Changing a minibinder against a bacterial YCII-related domain protein

The target is a bacterial YCII-related domain-containing protein, possibly one domain of it: MKRFLATYMGSPNSSKKAEWDKLPEEQRKSLEKAGMEAWQKWGQEHHKAIVDMGAPIGKTKLANKDGISNSHNMITAFTVVEAESHEAAAKMFVNHPHFTIFPGESVEIMECLPMPTQK

The starting binder has 92 residues: SLEDKISKIVIDVMFEIMDDGDYDDYDDFYEEAARRIRKEVRKFVGDDDEEAEELLKRYTSTLFWFLLDFATLFNGDDDDDDDDLLRFLRRR

Folding the sequences together gives this model.
């Protein structure tokens, strides 16, 4: 079994967000409920493969040679899963409600490369 | 099934709290959601049902954190502001 970091990607400035903001309130609330149902179904289907449910990601600080500053990236949340292969891990997120119902952009899935035992 | 009943309760309570709640911080919102969900689940199962308790905690936590993902898409980069989830709920 291998471990994979999944990052939920999105931006408040996306065209999907703009289209969402134009929706009538009744339709937005209907989509919110459908999204909650879809997220929960996703969690039911994959709960045994989830190593760390993760968390939403707050605001970004950047540390570099010039010190500390405020910054931005597209990561909104993360989850850690286990799977037999990279493709198997990626398949878990096909049609994920983050980008099929909510106005997220994508989910990126990357292997957490194994580290050797400390010497 | 018990899982289906708990799943529906979690969704219904969360949706209701998103409409009715006026919360000052993240922990109060989460604790009230958990309290209401547990009260509804106790109508069908006893306090010592370990499967129901595990399902309740998992579905409450899972749905709550996934909603926070959605809420962060709507907030700006103001460092002095309220929790992103609370801001989203107040604007709904």
């Amino acid at each position: 079994m291998k471990r994979f970091l999944a990052t939920y990607m999105g931006s408040p400035n996306s065209s999907k967000k703009a289209e969402w903001d134009k929706l009538p309130e009744e339709q937005r609330k209907s989509l919110e409920k459908a999204g909650m149902e879809a997220w929960q179904k996703w969690g039911q289907e994959h709960h045994k493969a989830i190593v760390d449910m993760g968390a939403p990601i707050g605001k970004t600080k950047l540390a570099n040679k010039d010190g500390i500053s405020n910054s931005h990236n597209m990561i909104t949340a993360f989850t850690v899963v286990e799977a037999e292969s990279h493709e198997a891990a990626a398949k878990m997120f096909v049609n994920h409600p983050h980008f099929t119902i909510f106005p997220g952009e994508s989910v990126e899935i990357m292997e957490c490369l194994p580290m050797p035992t400390q010497k | 099934s018990l899982e289906d009943k708990i799943s529906k309760i979690v969704i219904d309570v969360m949706f209701e709290i998103m409409d009715d709640g006026d919360y000052d911080d993240y922990d109060d919102f989460y604790e009230e959601a958990a309290r209401r969900i547990r009260k509804e689940v106790r109508k069908f199962v006893g306090d010592d049902d370990e499967e129901a308790e595990e399902l309740l905690k998992r579905y409450t936590s899972t749905l709550f954190w996934f909603l926070l993902d959605f809420a962060t898409l709507f907030n700006g980069d103001d460092d002095d502001d309220d929790d992103d989830l609370l801001r989203f709920l107040r604007r709904r």

The target site combines a helical face, running through Lys29, Glu32, Lys33, Met36, Trp39 and Gln40, with nearby strands and loops that carry Pro56, Lys59, Thr76, Phe102 and Pro103. At the start, the binder's helix 1 lies against the helical face, its helix 3 stretches from target His47 to Pro103, and the acidic loop that follows reaches target Lys59 and His72.

The structures and binding effects here all come from a prediction model, so they are presumably sensible estimates, but none has been measured. Each mutant is made from the current lead, initially the starting binder, and compared with it.

1. What does I11V+F70L do, in helices 1 and 3? It is predicted to be beneficial and becomes the current lead. Binder Val11 keeps target Lys33 and Glu37 and trades Gln40 for Met36, a good partner for a small hydrophobic side chain. Binder Phe70 rested on target Trp20, Glu32 and Phe102, whereas Leu70 finds no stable partner. The contacts alone do not explain the gain.

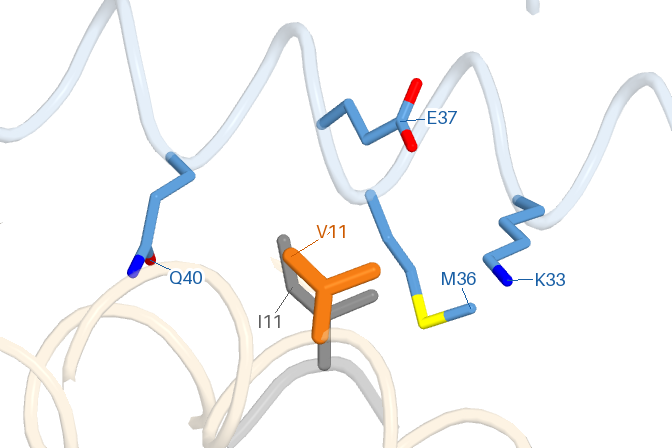
I11V beside target Lys33, Met36, Glu37 and Gln40, with the old side chain gray, the new one orange and target residues blue. These views use one predicted model apiece and draw its polar contacts as dashes; only those that persist from model to model count as bonds in the text.

2. How does R58H+F64A, both in helix 3, fare? It is predicted to be strongly deleterious, with no reliable binding arrangement, and is dropped. Binder Arg58 hydrogen-bonded to target His47, which a shorter histidine may not reach. Binder Phe64 had no lasting target contact, but its ring might support the binder's own fold.

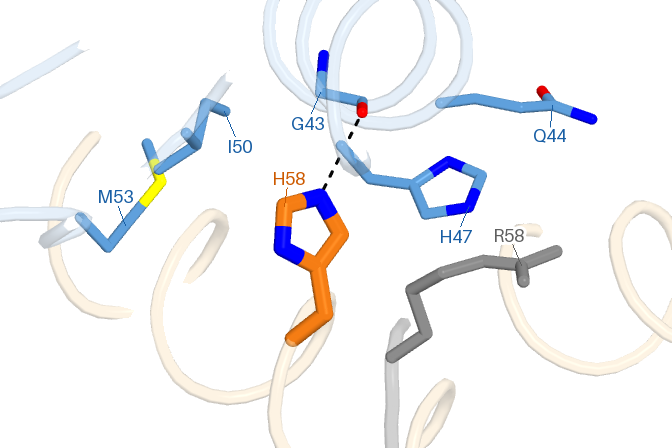
R58H near target Gln44, His47, Ile50 and Met53.

3. What about S61R+T72V, also in helix 3? This mutant is expected to be a stronger binder and takes over as the current lead. Binder Arg61 reaches target Met53, where serine made no consistent contact. Binder Val72 keeps threonine's contact with target Thr76 and adds Ile57. Swapping a hydroxyl for a methyl plausibly suits that nonpolar neighbor, though either change could account for the gain.

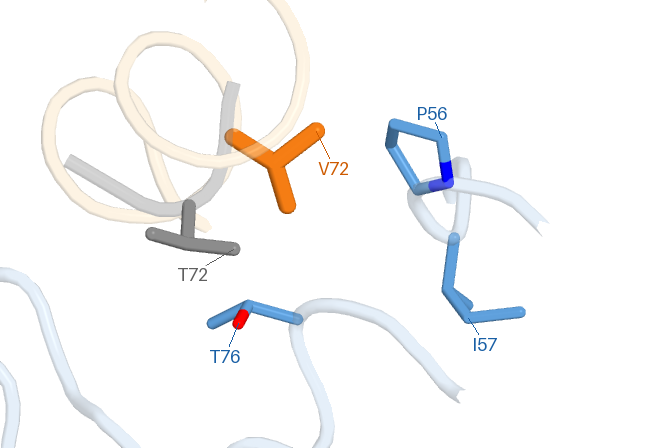
T72V near target Pro56, Ile57 and Thr76, with the old binder overlaid on the new pose.

4. What follows from N75L+F88H, in the acidic loop and helix 4? The mutant is predicted to bind much more weakly and is discarded. Binder Leu75 only grazes target Pro12, as asparagine did, along with Ile57. Binder His88 loses phenylalanine's faint contact with target Glu32. Elsewhere, binder Leu63 leaves target Met36 and Gln40, and binder Trp65 loses its hydrogen bond to the target Gly54 backbone, suggesting that helix 3 sits less well.

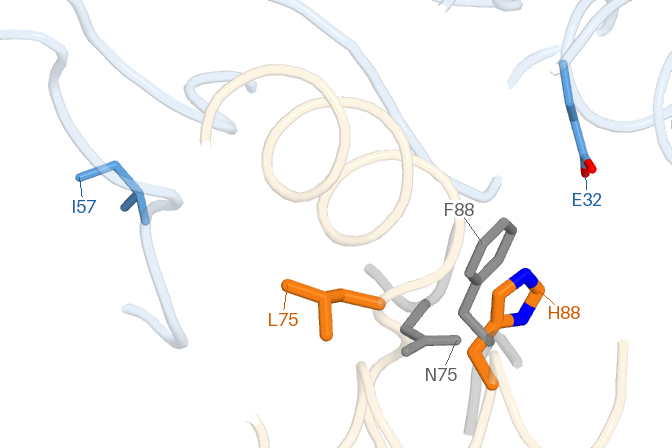
N75L+F88H with target Glu32 and Ile57.

5. What is the effect of D77E+R92I, in the acidic loop and at the C-terminus? It is predicted to be highly deleterious, and the current lead stands. No dependable complex emerges. Binder Asp77 lay against target His72, and binder Arg92 formed a salt bridge with target Glu32. Isoleucine cannot make that bridge, a possible cause, although the longer Glu77 may contribute.

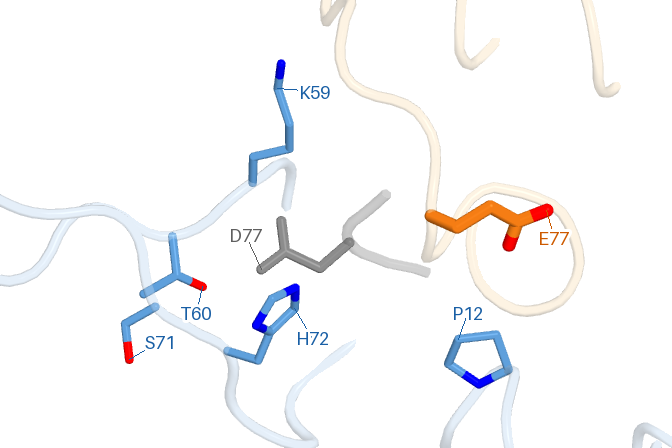
D77E near target Pro12, Lys59 and His72.

6. How does helix 3 respond to L67E+L73M? The mutant is expected to be a far weaker binder and is set aside. Binder Leu67 packed against target Met36, but Glu67 holds no contact, as might be expected of a charge facing a greasy side chain. Binder Met73 keeps most of leucine's neighbors, losing target Ser11. Binder Met18 also leaves Met36, and binder Trp65 loses target Tyr8 and Gly54.

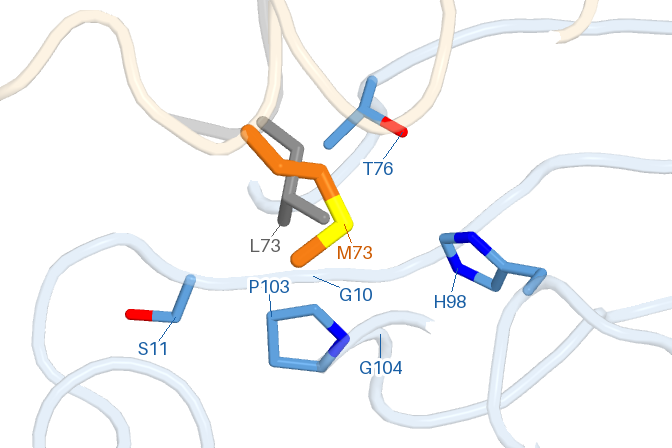
L73M among target Gly10, Ser11, Thr76, Pro103 and Gly104.

7. What happens with Y59R+F74W, again in helix 3? Binding is predicted to be much weaker, so neither change stays. Binder Tyr59 met target Gln40 and Gln44, while binder Phe74 nestled against target Lys17, Trp20 and Pro103. Tryptophan may be too bulky there, or arginine a poor substitute for the ring, but without a credible modelled complex the cause is unclear.

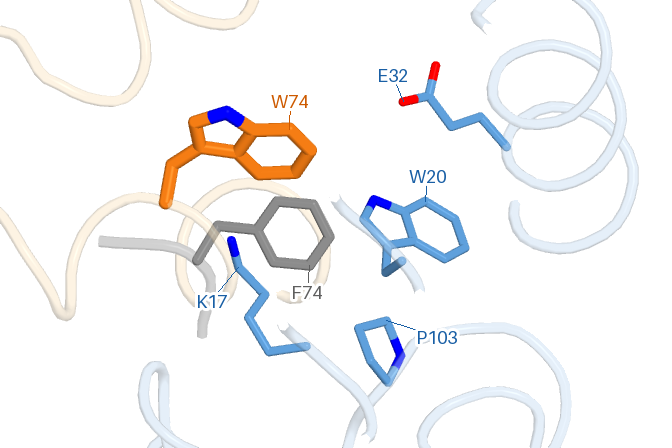
F74W near target Lys17, Trp20, Glu32 and Pro103.

8. Where does V72T+L73M, at adjacent helix 3 positions, leave the design? It is predicted to be deleterious and is not kept. Binder Thr72 loses target Thr76 and only brushes Ile57, consistent with valine fitting better. Binder Met73 exchanges target Ser11 for His98. Both mutants carrying Met73 fall behind, but each has a second change that could be responsible.

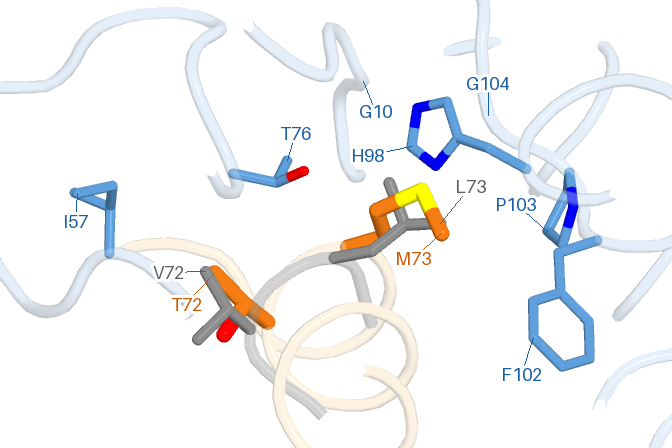
V72T+L73M near target Gly10, Ile57, Thr76, His98 and Pro103.

9. What comes of F66I+F88Y, in helices 3 and 4? This mutant is predicted to bind more tightly and is the new current lead. Binder Ile66 retains target Trp39 but gives up phenylalanine's contacts with Met36 and Phe102. Binder Tyr88 packs against target Glu32 and hydrogen-bonds to it, where phenylalanine hardly reached. The added hydroxyl is an appealing explanation, though it is not tested alone.

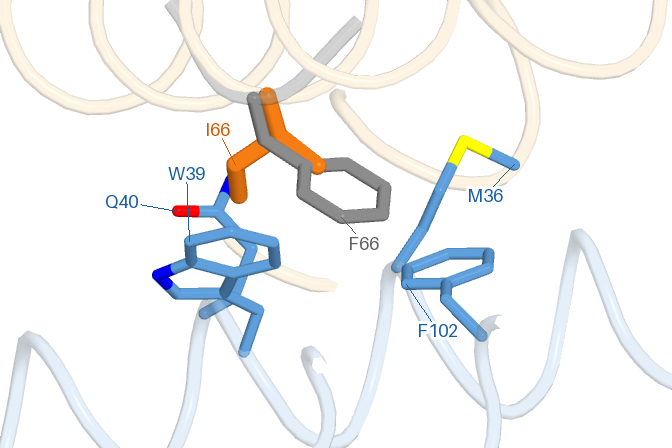
F66I beside target Met36, Trp39, Gln40 and Phe102.

10. How does R58P+R92A, in helix 3 and at the C-terminus, compare? It is expected to be a much weaker binder, with no trustworthy pose, and is rejected. Binder Arg58 hydrogen-bonded to target His47; proline cannot do so and tends to disrupt helices. Binder Ala92 cannot replace arginine's salt bridge to target Glu32. Each arginine has now been removed twice with large predicted losses, though never alone.

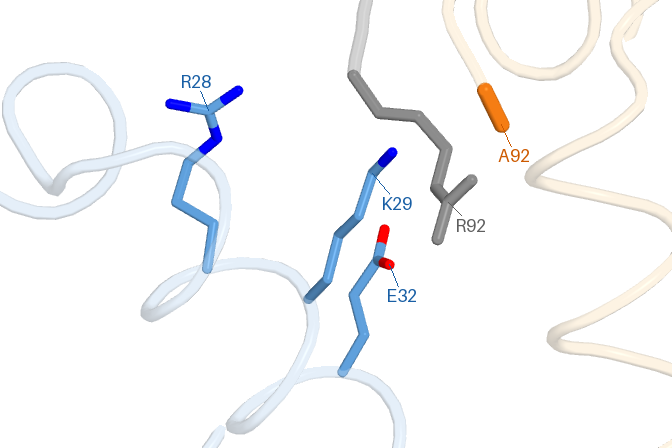
R92A near target Arg28, Lys29 and Glu32, with the mutant overlaid on the earlier design's pose.

11. What does L68M+V72Y do in helix 3? It is predicted to be deleterious, leaving the current lead in place. Binder Met68 meets target Pro56 just as leucine did. Binder Tyr72 keeps target Thr76 but loses Ile57, and binder Trp65 loses a hydrogen bond to the target Met53 backbone. A large ring may fit here less well than compact valine.

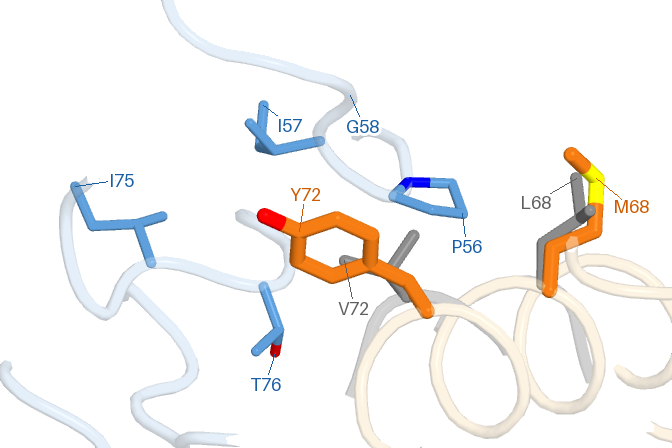
L68M+V72Y near target Pro56, Ile57 and Thr76.

12. What about T62W+D78Y, in helix 3 and the acidic loop? The pair is predicted to be neutral and is not adopted. Binder Trp62 spreads over target Gln40, Trp42, Gly43 and Met53, far beyond threonine's light touch. Binder Tyr78, however, loses the backbone-mediated hydrogen bond that Asp78 made with target Lys59. The gain and loss may cancel.

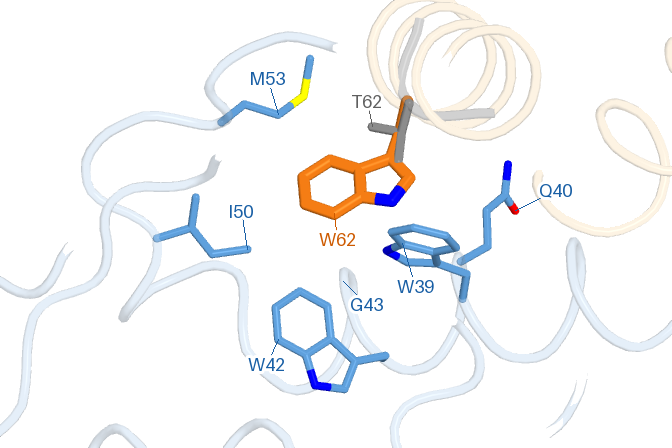
T62W among target Gln40, Trp42, Gly43 and Met53.

13. How does D77V+D84W, in the acidic loop and helix 4, turn out? It is expected to bind about as well as the current lead, which stays. Binder Val77 gives up aspartate's hydrogen bond to target His72 but packs against it and Pro12. Binder Trp84 covers target Gly58 and Lys59, where aspartate made only glancing contact. The added packing may simply offset the lost polar interaction.

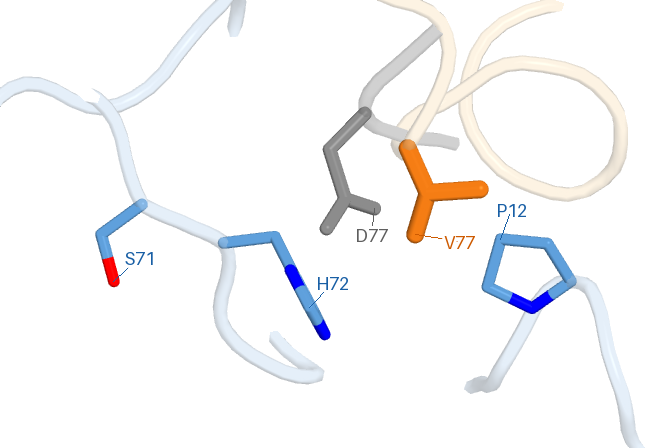
D77V near target Pro12, Ser71 and His72.

14. What is the result of F15M+D69S, in helices 1 and 3? The mutant is expected to be a stronger binder and becomes the current lead. Binder Met15 keeps target Lys29 and Lys33 but loses Met36. Binder Asp69 hydrogen-bonded to target Thr76 and touched Ala77, whereas Ser69 sits against target Trp39 and Phe102, rings that probably suit a small uncharged residue better. The pose also shifts: binder Ser7 gains a hydrogen bond to target Gln40, and binder Arg58 leaves target His47. The benefit may belong to this whole rearrangement.

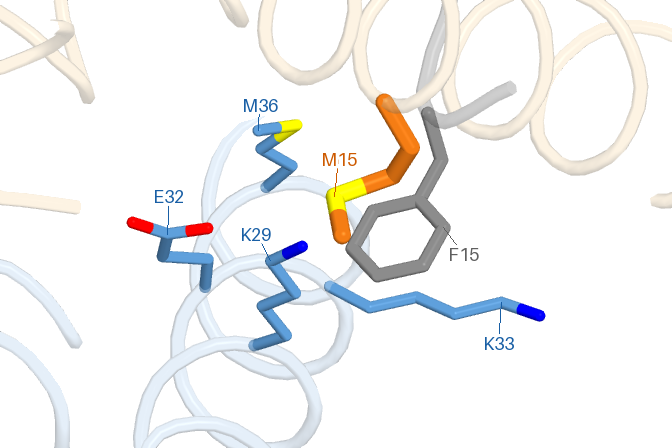
F15M beside target Lys29, Glu32, Lys33 and Met36.

15. What does N75D+D84S do, in the acidic loop and helix 4? It is predicted to be neutral and is not carried forward. Binder Asn75 hydrogen-bonded to the target Gly10 backbone and touched Pro12 and Thr76. Asp75 instead forms a salt bridge with target Lys17, but lies near the like-charged Asp21. Binder Ser84 loses the bridge to target Lys59, so one ion pair effectively replaces another.

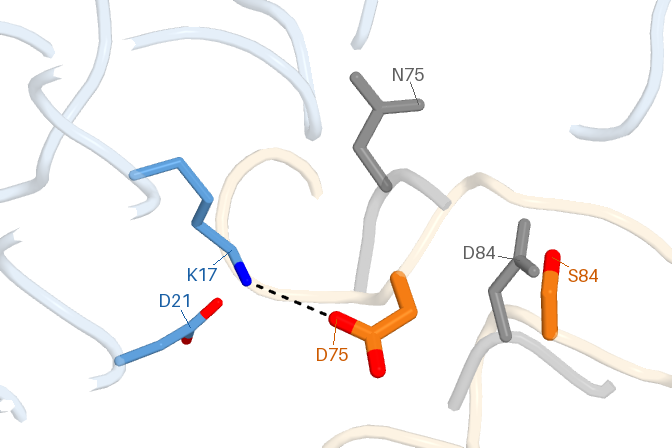
N75D+D84S with target Lys17 and Asp21, the old binder overlaid on the new pose.

16. How does D19F+D77N, in helix 1 and the acidic loop, perform? It is predicted to bind more weakly and is dropped. Binder Phe19 still touches target Lys29 but cannot form aspartate's salt bridge. Binder Asn77 only skims target Pro12 and Asn13, losing the hydrogen bond to Asn13. The bridge from binder Asp84 to target Lys59 also disappears, so lost polar contacts are a likely cause.

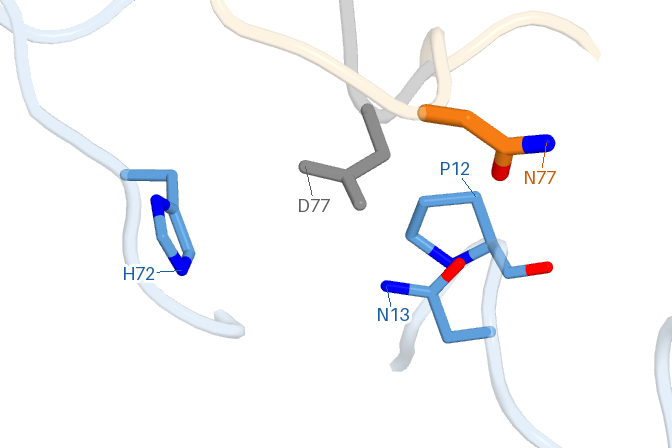
D77N near target Pro12, Asn13 and His72.

17. What happens with Y59N+D77K, in helix 3 and the acidic loop? This mutant is expected to be a weaker binder, and the current lead holds. Binder Asn59 gains hydrogen bonds to target Gln40 and Gln44, where tyrosine no longer had a regular partner. Binder Lys77 leaves target Pro12 and Asn13 and just grazes His72. The pose moves, taking binder Ser7 from target Gln40 to Gln44, and the new bonds apparently fail to compensate.

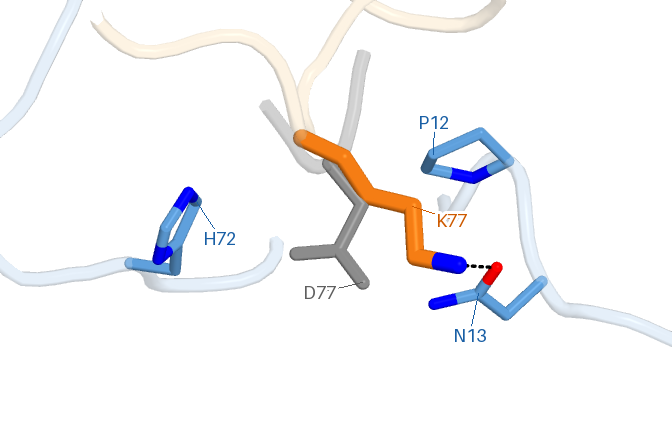
D77K near target Pro12, Asn13 and His72.

18. What is the effect of A71D+D82Y, in helix 3 and the acidic loop? It is predicted to be deleterious and is not kept. Binder Ala71 fitted against target Pro56 and Thr76, while Asp71 has no stable contact, perhaps because that snug spot disfavors charge. Binder Tyr82 loses Asp82's backbone-mediated hydrogen bond to target Lys59. The pose shifts too, separating binder Ser7 from target Gln40.

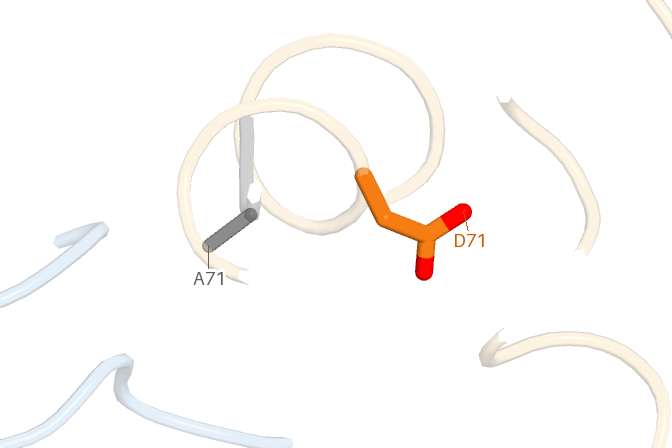
A71D with the old binder overlaid on the new pose and no target residue close enough to draw.

The best design overall is mutant 14, which carries I11V+F15M+S61R+F66I+D69S+F70L+T72V+F88Y. It has a confidently modelled interface and is predicted to bind far more tightly than the starting binder.

Its sequence is: SLEDKISKIVVDVMMEIMDDGDYDDYDDFYEEAARRIRKEVRKFVGDDDEEAEELLKRYTRTLFWILLSLAVLFNGDDDDDDDDLLRYLRRR

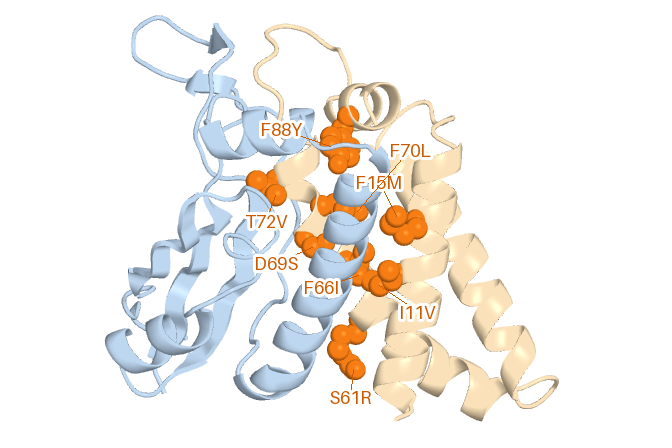
The whole final complex, with the target pale blue, the binder pale orange and side chains that differ from the start as orange spheres.

What does this target want from a binder? Since changes came in pairs, preferences at single positions remain inferences. The predictions favor a largely hydrophobic helix 3, with binder Trp65 spanning target Trp39, Trp42, Ile50 and Met53, and Leu68 and Ala71 against target Pro56. Compact, uncharged Ser69, Val72 and Leu73 meet target Phe102. Target Met36 gathers nonpolar side chains from both helices: binder Val11, Met14, Met18, Ile66 and Leu70.

Around this core, the predictions favor complementary polar groups. Binder Asp12 and Asp19 pair with target Lys33 and Lys29, Asp78 and Asp84 with target Lys59, and Tyr88 and Arg92 with target Glu32. Binder Ser7 and Asp77 hydrogen-bond to target Gln40 and Asn13, although valine at 77 was tolerated in an earlier pose.

The predictions argue against acids at binder positions 67 and 71, a polar or bulky residue at 72, and replacing Arg92 or Arg58, even though Arg58 no longer contacts the target in the final model. They give no advantage to the pairs that add tryptophan at 62 or 84, so extra contact alone is not expected to ensure tighter binding.